Q: The target is a COQ10 START domain-containing coenzyme Q-binding protein from Actinomycetes: MTEHSVVLTASVPADEVFALLRRQERFPDVSADIESVAAEGEDRYRYALRFRGGVAHWVQRVEVEGRVLRFEQVEGDFVALGGAWEVVPVEGGSEVTYRVSFRTSVPHLAGAIDPMIARVLLRAAVAVVTGLAGPARVVEGAAALHDEISVVGS

The starting minibinder has 87 residues: MLAEQREFFRRARRDPELREALSQLYDELIDEALFGGGSRRALNRILRRAARRIERRARRLDPELYRLARRFFDYLARRVDDYYDSQ

Predicted structure:
Amino acid sequence: MTEHSVVLTASVPADEVFALLRRQERFPDVSADIESVAAEGEDRYRYALRFRGGVAHWVQRVEVEGRVLRFEQVEGDFVALGGAWEVVPVEGGSEVTYRVSFRTSVPHLAGAIDPMIARVLLRAAVAVVTGLAGPARVVEGAAALHDEISVVGS
Amino acid sequence: MLAEQREFFRRARRDPELREALSQLYDELIDEALFGGGSRRALNRILRRAARRIERRARRLDPELYRLARRFFDYLARRVDDYYDSQ
């Protein structure tokens, strides 16, 4: 199960950024890809995420340790999905890492389709950071955000 | 194989019809992967439909582009067949 990631820097202190990432219900306010996020208890969130072909739904369980927020699908449209947000203090602000791994019902074509799925997830993560923590810069994973096919195919 | 796929995409994206056809192919594959069952029949149907459209257009544009399109779809079809034949 391949891990996909993006790393950003933001000028907001790490504890403040992390507190914003814990309020996942706010993510739809800043990401056009995230249709909705609803809290379902203290450690679960129901997501609806827009893909070009439809809306994927899942529930993920969240675990927090320090400035690491781990998540794992407990039910939904992926066969498996999991990852983490990690926030680290750096000079002038913070460094935010989003990591995600997933498996679909078509693992035999994962090389062809998983980059397209990952791009939507990573793009949503970038929008979350930039929308909640202000201007942020992608420092790693920019290539994964590039979609040579979807840029030209509307 | 990977280099040929990159070359195919580089050439194909210059043609608006090929770009749209490839975009639709990936939309259908993603839809099958997330909302469908991923069956051999469904995947082969998606691939055959896309191949007919893309190969026909590529053939009108350039012989090398046609060859690259053929290789791309042969590769995907083999991945599907190898998976289900090995079960």

Where do they meet?

A: Binder helix 2 lies across the target's helical I113, M116 and I117, reaching R52, D77 and I149. Helices 3 and 4 meet the target loop around H108. All structures and effects here come from comparing computed models, not from measurement.

Q: Binder L29 packs against target L109 and I113, and binder L43 against V106 and H108. Is the L29K, L43V variant a tighter or looser binder?

A: Far looser, by prediction. No reliable pose emerges. Burying a lysine's charge could be responsible, but so could shortening residue 43.

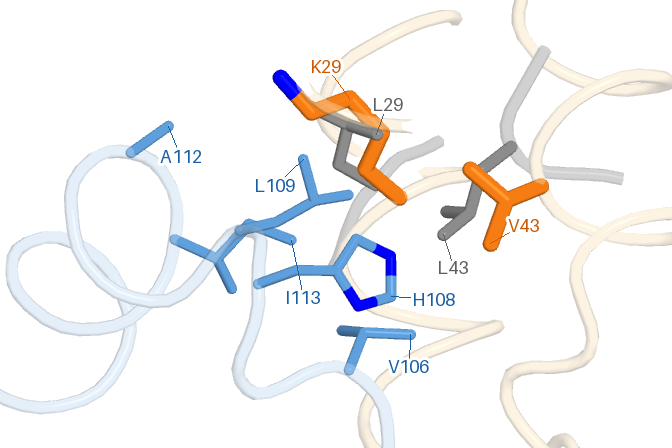
L29K and L43V near target V106, H108, L109 and I113, with old side chains gray, new ones orange and target residues blue. Dashes in these pictures mark polar contacts in a single prediction; the description keeps to bonds found in a majority of the models.

Q: Binder S23 grazes target R52 and I149, while binder Y84 rests on H108. Do S23M and Y84L cost any binding?

A: No, predicted binding holds. M23 meets target R52 and M116, while L84 loses steady contact, so a gain may offset a loss. Neither is kept.

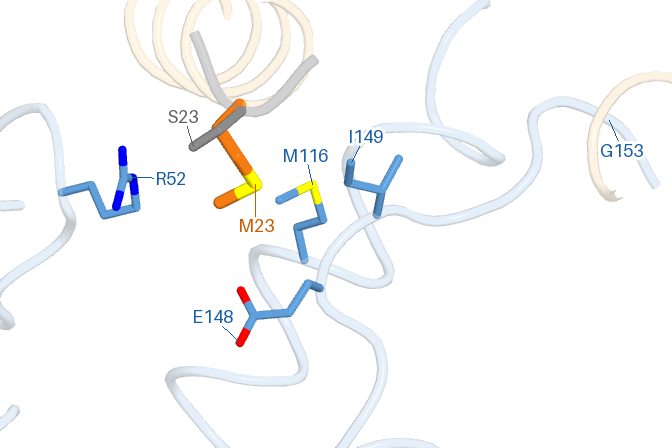
S23M near target R52, M116 and I149.

Q: Binder F35 covers target G54, V55, A56 and D77. Does F35Y weaken or strengthen the association?

A: It weakens it in the model, despite hydrogen bonds to the target backbone at V55 and A56. The longer side chain may fit less comfortably.

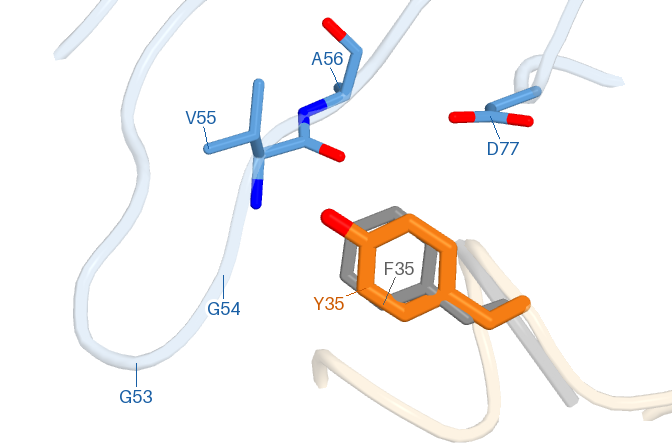
F35Y near target V55, A56 and D77.

Q: Binder E20 has no steady partner. With E20D, is binding tightened or loosened?

A: Seemingly neither, as modelled. The shorter acid finds no partner either, which probably explains it.

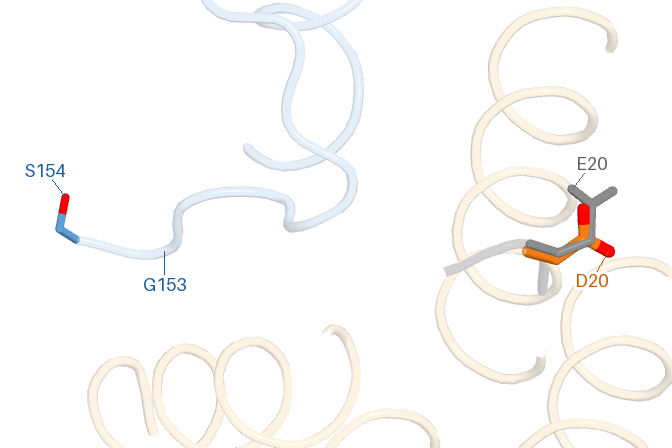
E20D with target G153 and S154.

Q: Binder R13 brushes target E148, and binder Y26 lies on A112, I113 and M116. Is the R13P, Y26E variant tighter or looser?

A: Looser, by prediction. P13 makes no lasting contact, while E26 keeps target M116 and forms salt bridges with R52 and R119. Those may not repay the lost ring, or proline may disturb helix 1.

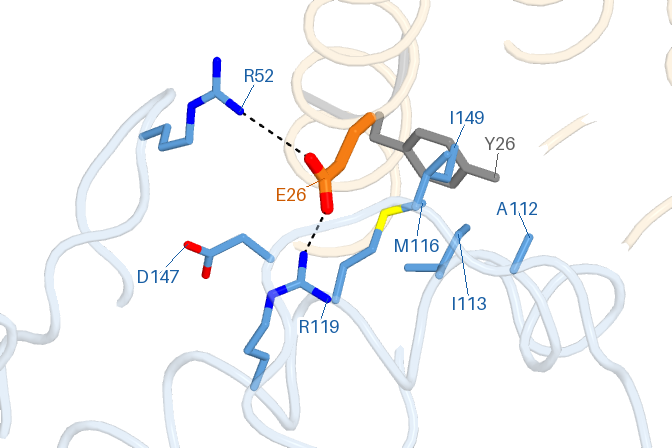
Y26E near target R52, M116 and R119.

Q: Binder E20 is unengaged, and G37, in a binder loop, skims target S105. Do E20Y and G37H cost anything?

A: No, computed binding is about level. Y20 stays unengaged and H37 only skims S105, suggesting that both are peripheral here.

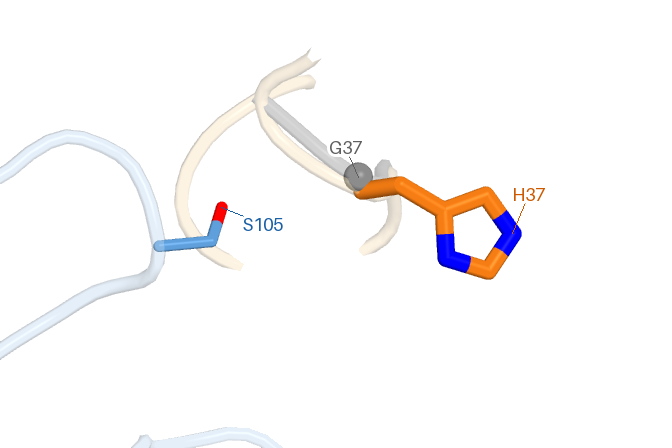
G37H near target S105.

Q: Binder E32 has a backbone hydrogen bond with target S105. Does E32F weaken or strengthen the association?

A: It is predicted to weaken it. F32 settles on target V106, but the S105 bond goes and binder L43 loses V106. The ring may displace a useful neighbor.

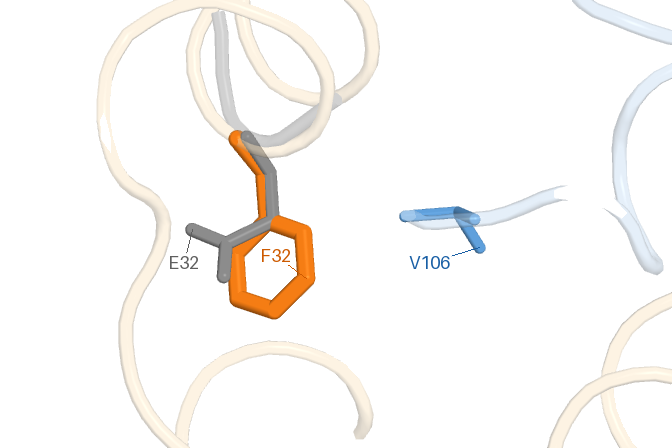
E32F near target V106.

Q: With S23L alone, replacing the serine that grazes target R52 and I149, is binding tightened or loosened?

A: Apparently neither, in the model. Leucine only grazes the same residues, presumably burying little extra surface.

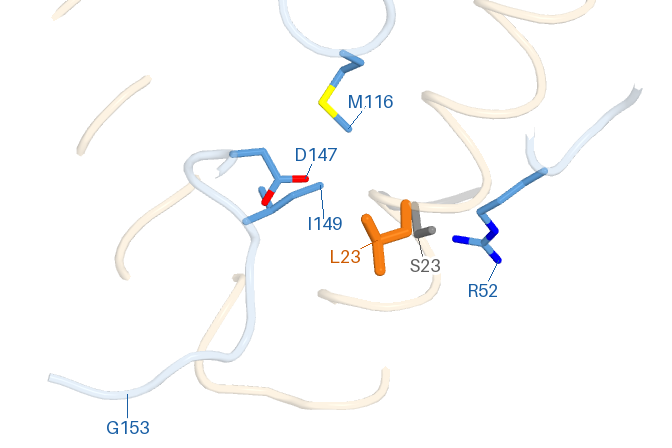
S23L near target R52 and I149.

Q: Is the R13Y variant, which replaces the arginine brushing target E148, tighter or looser?

A: Neither; predicted affinity roughly matches the start, still the best design so far. Y13 packs against target E148 and I149 and hydrogen-bonds to the I149 backbone. These contacts leave the lack of gain unexplained.

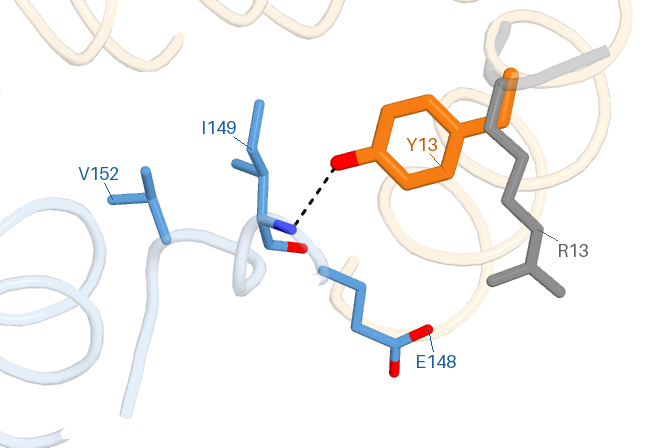
R13Y near target E148 and I149.

Q: Does F35H, changing the ring over target G54 to A56 and D77, cost any binding?

A: No, it gains predicted binding and becomes the best design so far. H35 hydrogen-bonds to the target's V55 backbone and to D77, against which it also packs. A compact polar ring seems to suit this polar patch.

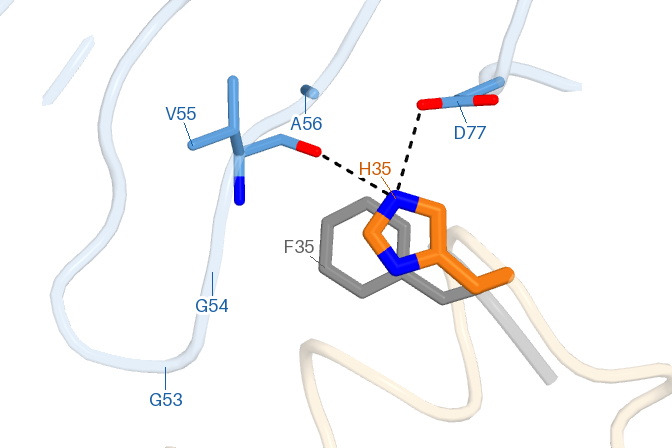
F35H near target V55 and D77.

Q: Binder S23 now hydrogen-bonds to target R52, and binder Y26 contacts A112, I113, M116 and I149. Do S23L and Y26F weaken or strengthen the association?

A: They strengthen it in the model, and both are carried forward. L23 lies against target R52, E148 and I149, while F26 trades I113 for V152. Binder R13 gains target I149 and S150, and binder R19 forms a salt bridge with D147. A less polar face may seat this target loop better. S23L was neutral earlier, but Y26F is not tried alone here, so the credit stays with the pair.

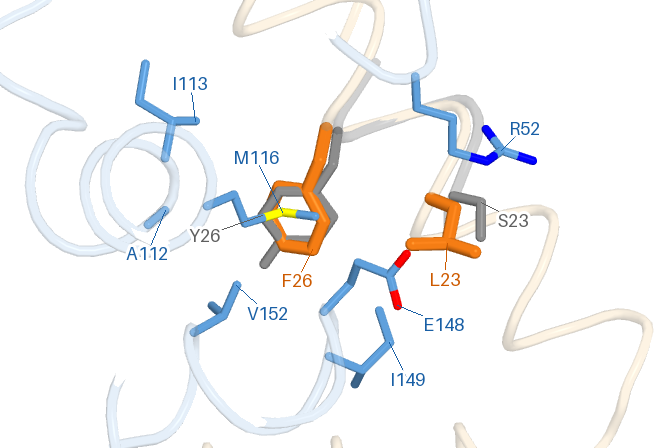
S23L and Y26F near target R52, M116, I149 and V152.

Q: Binder L23 sits against target R52, E148 and I149, and binder H35 bonds to V55 and D77. With L23S and H35F, is binding tightened or loosened?

A: Greatly loosened, by the look of the prediction. S23 hydrogen-bonds to R52, and F35 packs without histidine's bonds. Binder R13 and R19 also let go of target I149 and D147, respectively. Losses at both patches probably contribute.

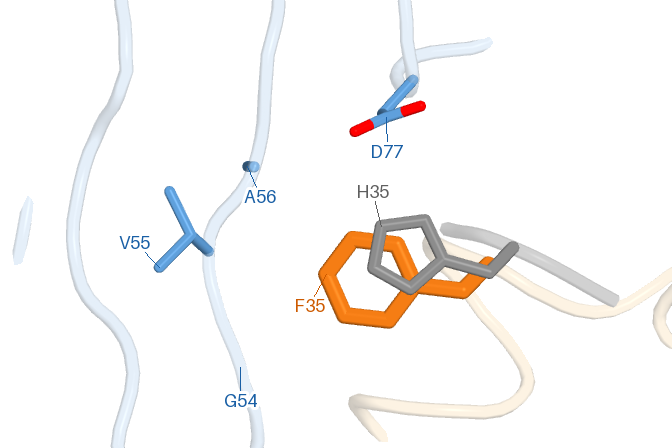
H35F near target G54, V55, A56 and D77.

Q: Binder M1 and A3 make no steady target contact. Is the M1G, A3P variant tighter or looser?

A: Tighter, as computed, making it the best design so far. G1 and P3 only lightly touch the target, around its C-terminal tail, while binder L76 gains target L109. The binder's N-terminus may settle differently, but such faint contacts give no clear explanation.

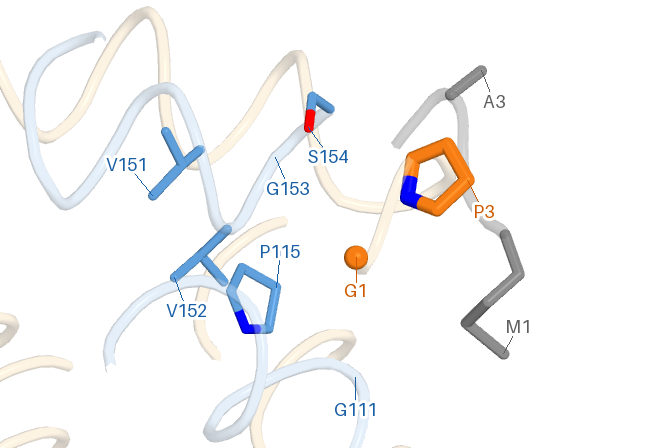
M1G and A3P near target V152, G153 and S154, with the old binder laid onto the new pose.

Q: Binder Q24 just reaches target R52, while binder H35 bonds to V55 and D77. Do Q24D and H35Q cost anything?

A: Yes, predicted binding drops. D24 forms a salt bridge with R52, and Q35 keeps the hydrogen bonds but stops packing against D77. Histidine's ring may therefore matter, though D24 could also be responsible.

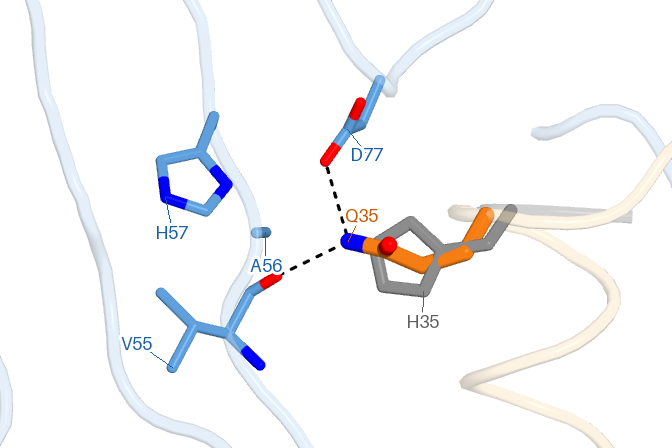
H35Q near target V55 and D77.

Q: Binder G1 skims the target's tail, G111 and P115, and binder L23 rests on R52, E148 and I149. Do G1M and L23S weaken or strengthen the association?

A: They weaken it sharply in the model. M1 lands on target I149, S23 keeps only a hydrogen bond to R52, and binder E20 loses a salt bridge to R52. Lost leucine packing is a plausible cause, though L23S never appears alone.

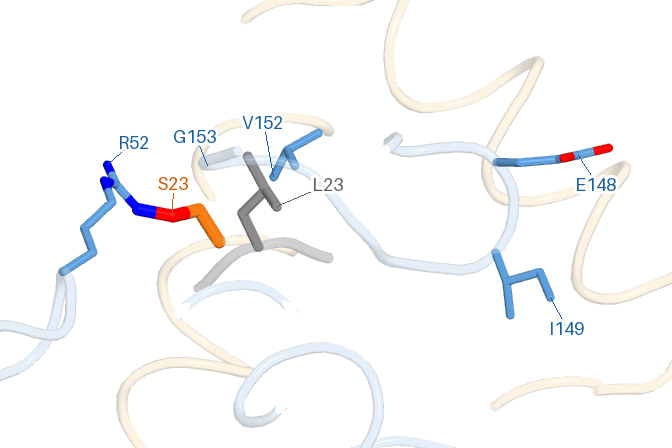
L23S near target R52, E148 and I149.

Q: Which design is best overall?

A: The one carrying M1G, A3P, S23L, Y26F and F35H, predicted to bind far better than the start: GLPEQREFFRRARRDPELREALLQLFDELIDEALHGGGSRRALNRILRRAARRIERRARRLDPELYRLARRFFDYLARRVDDYYDSQ

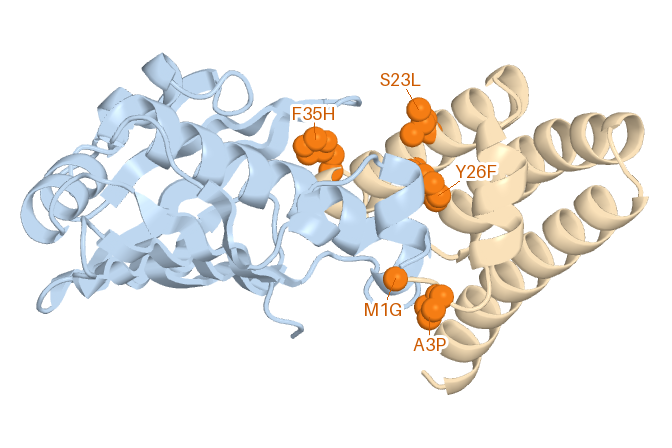
The final complex, with the target pale blue, the binder pale orange and side chains that differ from the start as orange spheres.

Q: What does this target want from a binder?

A: The predictions favor a hydrophobic face on helix 2: L22 and L23 against target I149, F26 and I30 against M116, L29 against L109 and I113, and L34 against F51 and F78. Polar contacts border it, with binder H35 at target V55 and D77, binder D27 at R52, binder R13 and R19 at D147, and the binder's A33 backbone at S105. Binder L43 and helix 4 cover the target's H108 loop, and glycine with proline is favored at the binder's N-terminus.

The models disfavor tyrosine at binder position 35 and phenylalanine at 32. Paired substitutions also caution, less certainly, against charge at 26 or 29 and a return to serine at 23. Extra hydrogen bonds or salt bridges do not reliably improve predicted binding, especially when packing is lost along the way.